Greasy and charged side chains lie close together at this site on the DUF1508 domain-containing protein from Planctomycetaceae. That is an awkward mixture for a nanobody: burying hydrocarbon is favorable, but stripping water from a charge is costly unless a partner takes its place. All structures and outcomes here were computed rather than measured, and real binding may differ.

Target sequence: MAARFQIQQGRNGKYYFHLLANNGEIILASQMYASKASAKKGILSVQTNATDSSRYEALVNKAGEHYFVLKAKNSQVIGTSEGYANSTGMKSGIKSVSRNAPKAITEDIIVKV

Starting nanobody: EVQLVESGGGLVQPGGSLTLSCAASGFTFSTYNMAWYRQAPGKKRELVAFIGRAGSASYMDSVKGRFTISRDNAKNSVYLQMNSLRAEDTAVYYCAARRSFSSDISWGQGTLVTVSS

Computed backbone of the complex, before any changes:
């Protein structure tokens, strides 16, 4: 399966996207957007920033999971990773986002009534 | 509702092995990330091993190479194979389930692992 962005709609009617690696793991998730168009702009921002290592910030949450955020030039968080049990796994996740995001295709959501 | 039931804990000598199992129900198991946490007396609960919905695994440094997390989506189960056990692995082990990118973690009741001579 190729790496891809998937735009989905949540229960509240807002949009978000996931970046999926070729093995099907979700490696980055967006914030919520009011429109599909804004989510697509968010995808472009991820693609633009993903190859710049200075745009990533490594963090640890209250549950002890290592994770990272990807930021735009203005320091706004544009993507958040899954949790990892250690920093080595998290760093491998950063490399995966950096490699996959620029090449990933965008899939629109399937609307379910 | 999410239900997680751990089993397989017990008393084992240093260097020994145990397999922990977690049976899950009440949710679509294949769409959740799963994890094992542990908590020793007087210590914070810590993430031991994590397995993504597609099977990617990661481990805390002190257990890497000794523990293996796995999942069986057909059986709605997650496992922790623990080899080369040490006294410092003594803890209550908790199965945990989380939807991707949710702050909500569902916890099992825990199973006690004691590593002692």
């Amino acid at each position: 399966m190729a790496a891809r962005f998937q735009i989905q709609q949540g229960r509240n009617g807002k949009y978000y996207f996931h970046l999926l690696a070729n093995n099907g793991e979700i490696i980055l998730a967006s914030q919520m957007y009011a429109s599909k168009a804004s989510a697509k702009k968010g995808i472009l921002s991820v693609q633009t920033n993903a190859t710049d290592s200075s745009r990533y910030e490594a963090l640890v949450n209250k549950a002890g999971e290592h994770y990272f955020v990807l930021k735009a030039k203005n320091s706004q968080v544009i993507g958040t990773s899954e949790g990892y049990a250690n920093s080595t796994g998290m760093k491998s996740g950063i490399k995966s986002v950096s490699r996959n995001a620029p090449k990933a295709i965008t899939e629109d959501i399937i609307v379910k009534v | 509702e999410v239900q997680l039931v751990e089993s397989g804990g017990g008393l084992v000598q240093p260097g020994g092995s145990l397999t922990l199992s977690c049976a899950a129900s009440g949710f679509t198991f294949s769409t959740y990330n799963m994890a094992w946490y542990r908590q020793a007396p007087g210590k914070k609960r810590e993430l031991v091993a994590f397995i993504g919905r597609a099977g990617s695994a990661s481990y805390m440094d002190s257990v890497k190479g000794r523990f293996t997390i796995s999942r069986d989506n057909a059986k709605n189960s997650v496992y922790l194979q623990m080899n080369s056990l040490r006294a410092e692995d003594t803890a209550v082990y908790y199965c945990a389930a989380r939807r991707s990118f949710s702050s909500d973690i569902s916890w099992g009741q825990g199973t006690l692992v004691t590593v002692s001579s």

Numbering is sequential along each chain, with no antibody scheme applied. The starting design had no reliably predicted position on the target.

## Mutant 1: Arg98His

With Arg98His, the binder was predicted to hold the target less firmly than the starting design. A long cation in CDR3 became a shorter, mostly neutral ring, but neither design docked reliably enough to blame a particular contact.

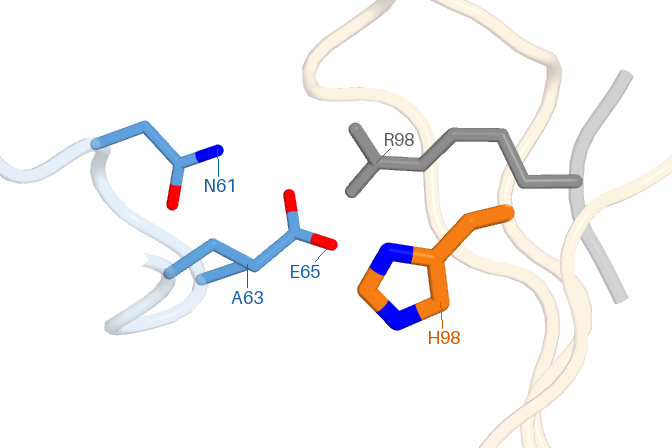
Arg98His, with the old side chain gray, the new one orange, and target Asn61, Ala63 and Glu65 blue. Dashes in these pictures mark polar contacts in a single prediction; some don't hold up in repeat predictions, and the text doesn't count them.

## Mutant 2: Asn33Tyr

The Asn33Tyr variant was expected to bind worse than the start. A bulky phenol replaced a small amide in CDR1, and the complex remained too uncertain to explain the loss.

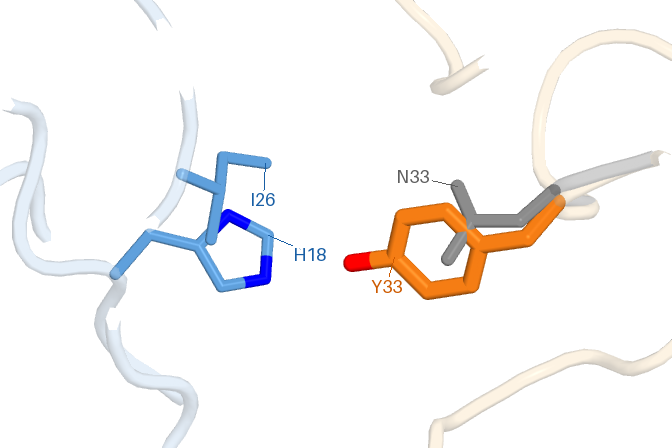
Asn33Tyr with target His18 and Ile26, the old binder laid onto the new pose.

## Mutant 3: Ser58Val/Tyr59Trp

Ser58Val/Tyr59Trp gave weaker computed binding than the start. Both CDR2 side chains grew larger and greasier, without giving the nanobody a definite place to sit.

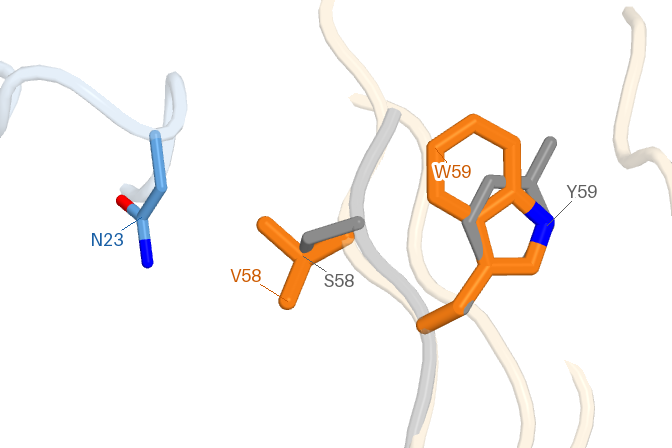
Ser58Val/Tyr59Trp with target Asn23, the old binder laid onto the new pose.

## Mutant 4: Arg53Phe

With Arg53Phe, the modelled grip was looser than at the start. CDR2 traded a flexible cation for a nonpolar ring, again with no dependable contacts to interpret.

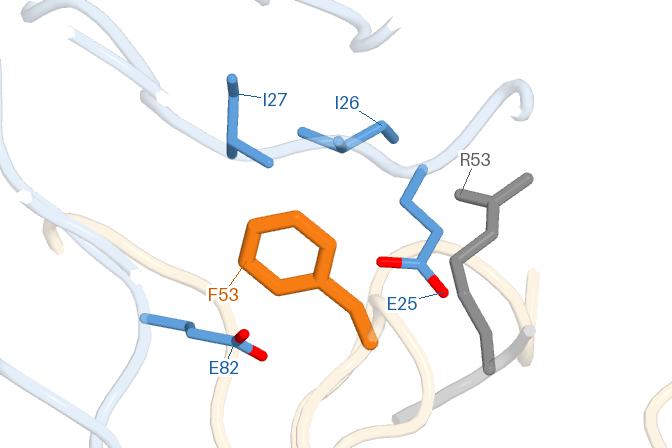
Arg53Phe with target Glu25, Ile26, Ile27 and Glu82.

## Mutant 5: Ser58Tyr/Ser100His

The Ser58Tyr/Ser100His variant was predicted to bind worse than the start. Rings replaced small hydroxyl side chains in CDR2 and CDR3, and the docking stayed unresolved.

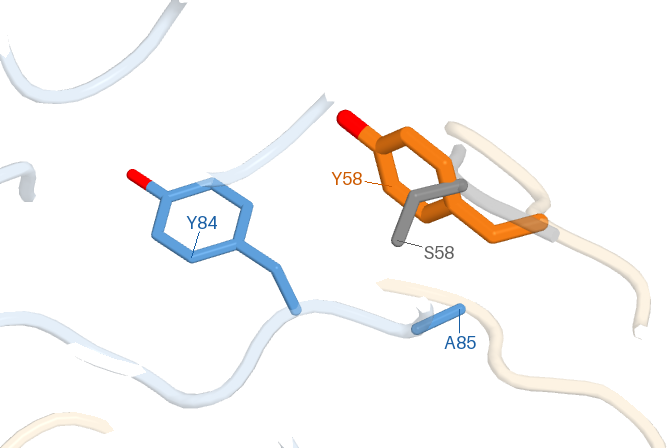
Ser58Tyr with target Tyr84 and Ala85.

## Mutant 6: Arg53Leu/Tyr59Asp

Arg53Leu/Tyr59Asp weakened predicted binding, so the start remained the best design so far. Both edits shifted CDR2 toward negative charge, but without a trustworthy complex the cause was unclear.

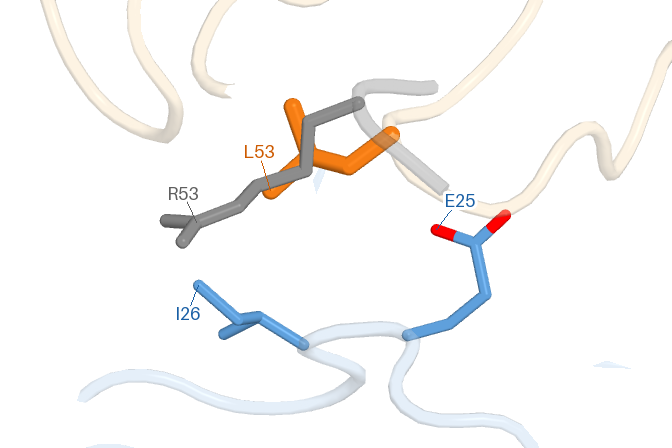
Arg53Leu with target Glu25 and Ile26.

## Mutant 7: Ser56Thr/Ser58Asn

With Ser56Thr/Ser58Asn, the binder was predicted to hold the target more firmly than the start, and a defined interface emerged. In CDR2, Thr56 lay against target Glu25 and hydrogen-bonded to it through both backbone and side chain. Asn58 rested on target Tyr84 and Ala85, with a hydrogen bond to the Ala85 backbone.

These compact polar residues plausibly tied CDR2 to two separate target loops, though neither edit could be credited alone. Both were carried forward.

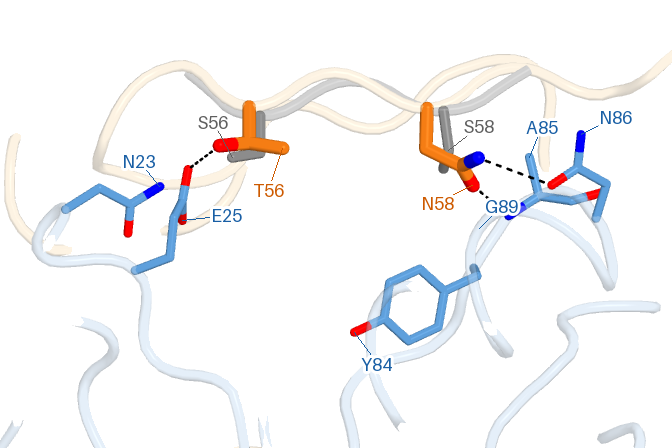
Ser56Thr/Ser58Asn with target Asn23, Glu25, Tyr84, Ala85 and Asn86.

## Mutant 8: Arg99Trp/Ser100Phe

The Arg99Trp/Ser100Phe variant was expected to bind better than mutant 7, and both CDR3 edits were kept. Arg99 had lacked a steady partner, and Ser100 had only grazed target Glu82. Now Trp99 leaned on target His18, while Phe100 covered target Ile26, Ile27, Leu28, Ala29, Ser81 and Glu82.

Burying that largely nonpolar patch probably outweighed the losses elsewhere. Binder Arg53 gave up a hydrogen bond to the target's Gly24 backbone, binder Asp61 lost one to target Asn86, and binder Phe101 left target Ile26.

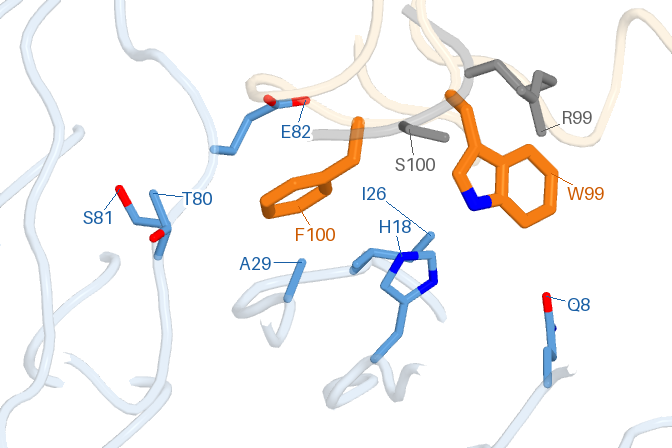
Arg99Trp/Ser100Phe with target His18, Ile26, Ala29, Ser81 and Glu82.

## Mutant 9: Ala54Lys/Thr56Tyr

Ala54Lys/Thr56Tyr gave far weaker computed binding than mutant 8. In CDR2, Ala54 had nestled against target Gly24 and Glu25, and both replaced residues had hydrogen-bonded to that glutamate. The mutant no longer docked reliably. A lysine might seem a natural partner for an acid, but this close approach probably left little room for the larger pair.

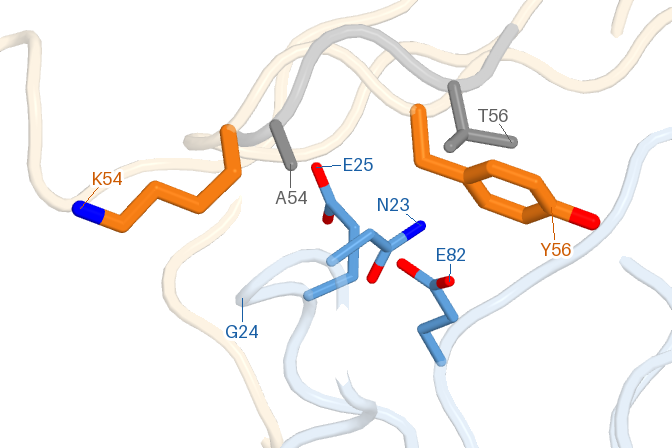
Ala54Lys/Thr56Tyr with target Asn23, Gly24, Glu25 and Glu82.

## Mutant 10: Thr56Val/Phe100Tyr

With Thr56Val/Phe100Tyr, the modelled hold was less firm than in mutant 8. Val56 kept the packing and backbone hydrogen bond with target Glu25, but had no hydroxyl for the side-chain bond. Tyr100 merely brushed target His18, Ala29 and Glu82, perhaps because its hydroxyl suited the nonpolar patch poorly. Binder Arg98 also lost its hydrogen bond to the target's Gly83 backbone. Either edit, or both, could have been responsible.

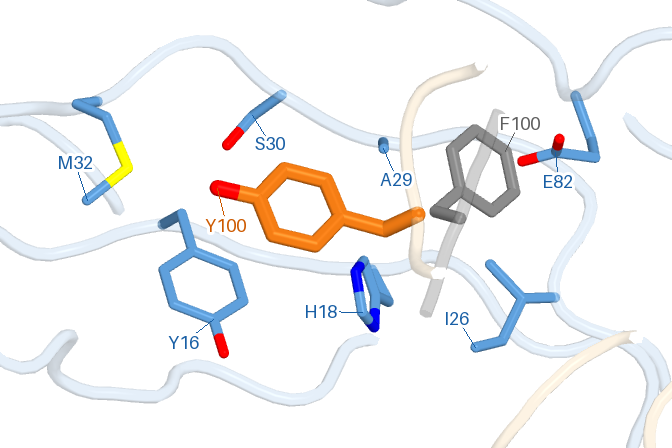
Phe100Tyr with target His18, Ile26, Ala29 and Glu82.

## Mutant 11: Asn58Phe/Phe100Ile

The Asn58Phe/Phe100Ile variant was predicted to bind far worse than mutant 8, and its placement became uncertain. A phenylalanine side chain could not reproduce Asn58's hydrogen bond to target Ala85, and branched isoleucine may have been a poor substitute for the flat ring at 100. The two effects could not be separated.

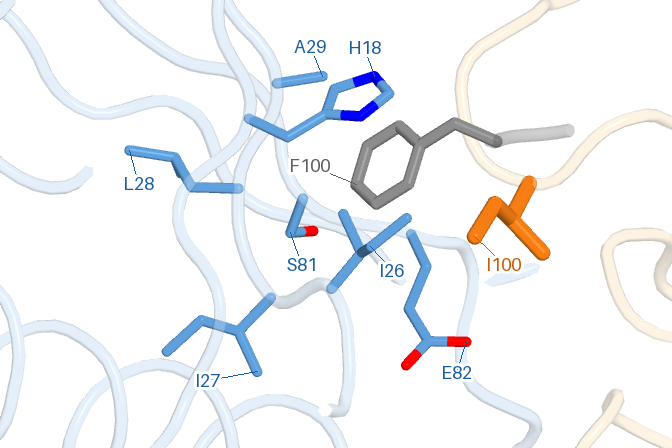
Phe100Ile with target Ile26, Ile27, Leu28, Ala29, Ser81 and Glu82.

## Mutant 12: Phe100Arg

Phe100Arg gave weaker predicted binding than mutant 8, with no dependable complex. As a lone edit, it isolated the value of the phenylalanine. Although target Glu82 had been within the ring's reach, a charged group presumably made a poor cover for the nonpolar stretch from Ile26 to Ala29.

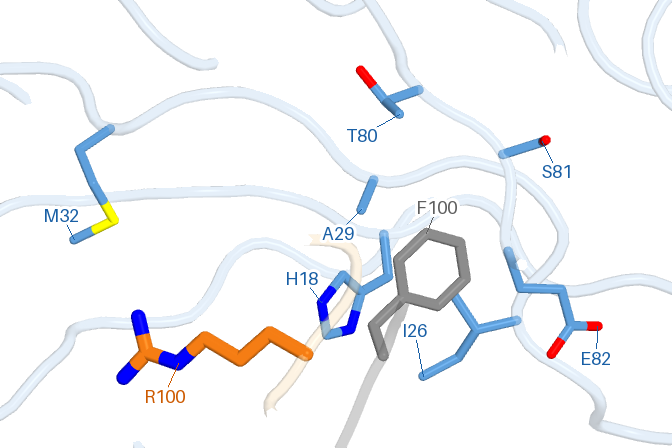
Phe100Arg with target His18, Ile26, Ala29, Ser81 and Glu82.

## Mutant 13: Gly55Ser/Arg98Ser

With Gly55Ser/Arg98Ser, the binder was expected to hold far less firmly than mutant 8, and the interface lost definition. Arg98 had formed salt bridges with target Glu65 and Glu82 and a hydrogen bond to the Gly83 backbone, a network that a short, neutral serine could not supply. In CDR2, a side chain at 55 may also have disturbed the glycine's backbone hydrogen bond to target Glu25.

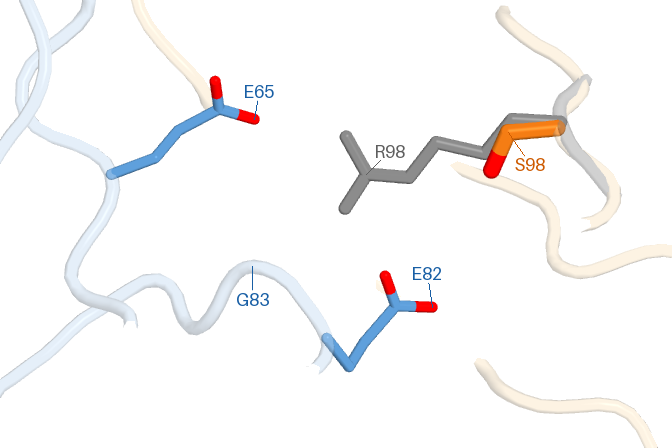
Arg98Ser with target Glu65, Glu82 and Gly83, the variant laid onto the earlier design's pose.

## Mutant 14: Ala54Tyr/Asn58Asp

The Ala54Tyr/Asn58Asp variant was computed to bind far worse than mutant 8 and could not be placed with confidence. Tyrosine may have crowded target Gly24 and Glu25, where alanine had fitted. Aspartate kept asparagine's shape, but its side chain could not donate a hydrogen bond to the target's Ala85 backbone, another possible cause.

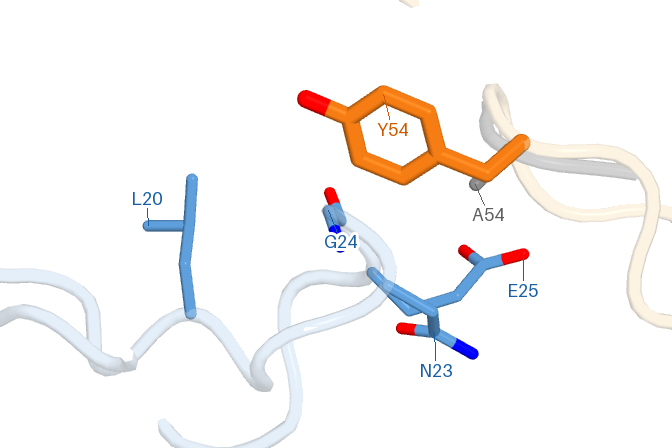
Ala54Tyr with target Leu20, Asn23, Gly24 and Glu25, the variant laid onto the earlier design's pose.

## Mutant 15: Arg53Thr/Trp99Met

Arg53Thr/Trp99Met gave far weaker modelled binding than mutant 8, still the best design so far. Arg53 had lain along target Ile26 with its backbone bonded to Glu25, and Trp99 had met target His18. Threonine may have been too short to cover Ile26, but no reliable complex remained to divide the blame.

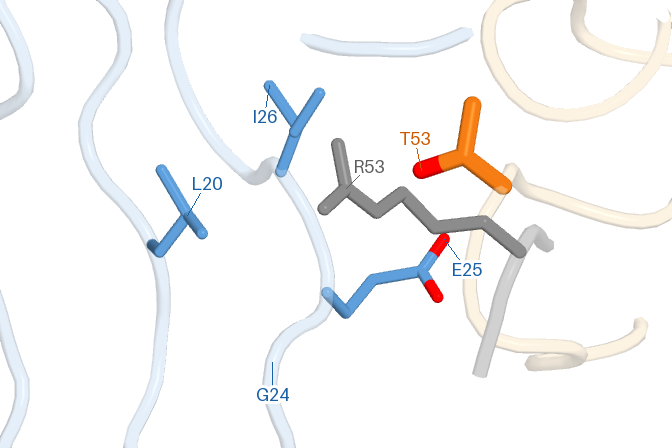
Arg53Thr with target Leu20, Gly24, Glu25 and Ile26.

## Mutant 16: Trp99Leu

With Trp99Leu, the binder was predicted to hold the target far more firmly than mutant 8, and the edit was kept. Leucine only skimmed target His18 and Ile26, whereas tryptophan had pressed against His18, so its own contacts did not explain the gain. However, binder Arg53 recovered its hydrogen bond to the target's Gly24 backbone. Removing the bulky indole may have let the neighboring loops settle better.

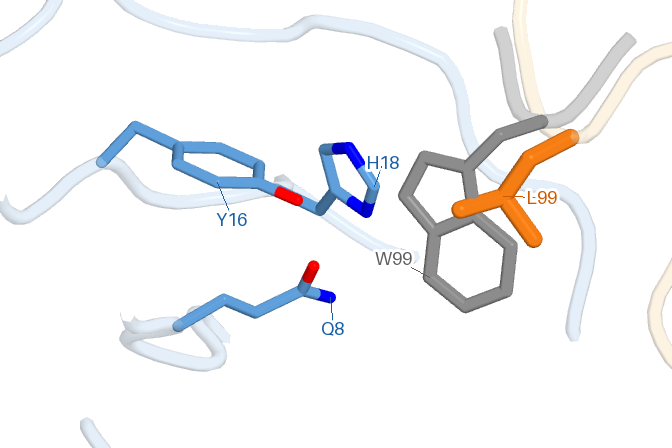
Trp99Leu with target Gln8, Tyr16 and His18.

## Mutant 17: Asn58Ser/Phe100Gln

The Asn58Ser/Phe100Gln variant was expected to bind far worse than mutant 16, and its docking was unresolved. Serine probably fell short of Asn58's contacts with target Tyr84 and Ala85, while glutamine put a polar amide where Phe100 had covered the target's nonpolar patch. Neither edit was kept.

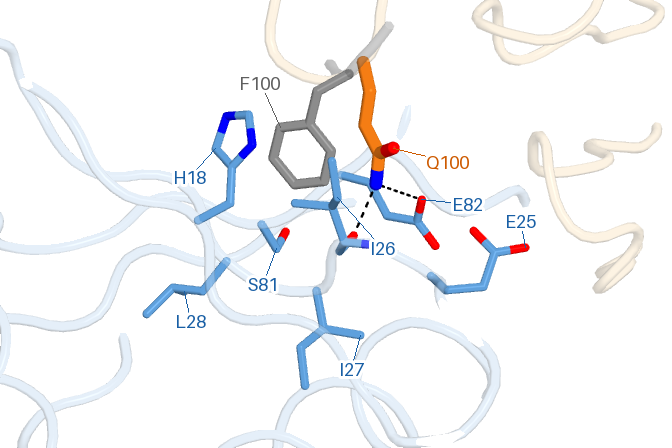
Phe100Gln with target Ile26, Ile27, Leu28, Ser81 and Glu82.

## What this target wants from a binder

The best design overall was mutant 16, carrying Ser56Thr/Ser58Asn/Arg99Leu/Ser100Phe. It was predicted to bind far better than the start, through a confidently modelled interface.

Final nanobody: EVQLVESGGGLVQPGGSLTLSCAASGFTFSTYNMAWYRQAPGKKRELVAFIGRAGTANYMDSVKGRFTISRDNAKNSVYLQMNSLRAEDTAVYYCAARLFFSSDISWGQGTLVTVSS

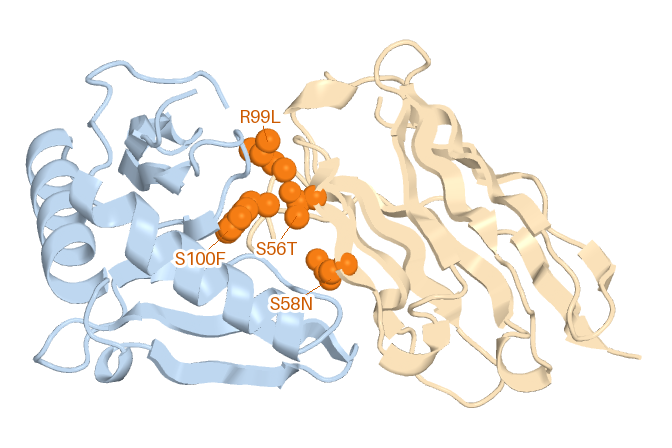
The whole final complex, with the target pale blue, the binder pale orange, and side chains that differ from the start as orange spheres.

In CDR2, the predictions favored compact residues and well-placed hydrogen bonds. The backbone of binder residues 53 to 56 gathered around target Glu25, with small Ala54 and Gly55 and a hydroxyl on Thr56. Arg53 covered target Ile26, and the Asn58 amide reached the target's Ala85 backbone.

In CDR3, they favored arginine at 98 to pair with target Glu65 and Glu82, leucine over tryptophan at 99, and phenylalanine at 100 over target Ile26 to Ala29. Binder Phe101 lay against target Glu65, Tyr67 and Ser81 to Gly83, while binder Asn33 and framework Tyr37 hydrogen-bonded to target Glu82 and Glu65, respectively.

The predictions disfavored bulk at binder positions 54 and 56, loss of the amide at 58 or the charge at 98, and polar replacements for Phe100. Most of these preferences came from paired edits, so the firmest were those isolated within a defined interface: leucine over tryptophan at 99, and phenylalanine over arginine at 100.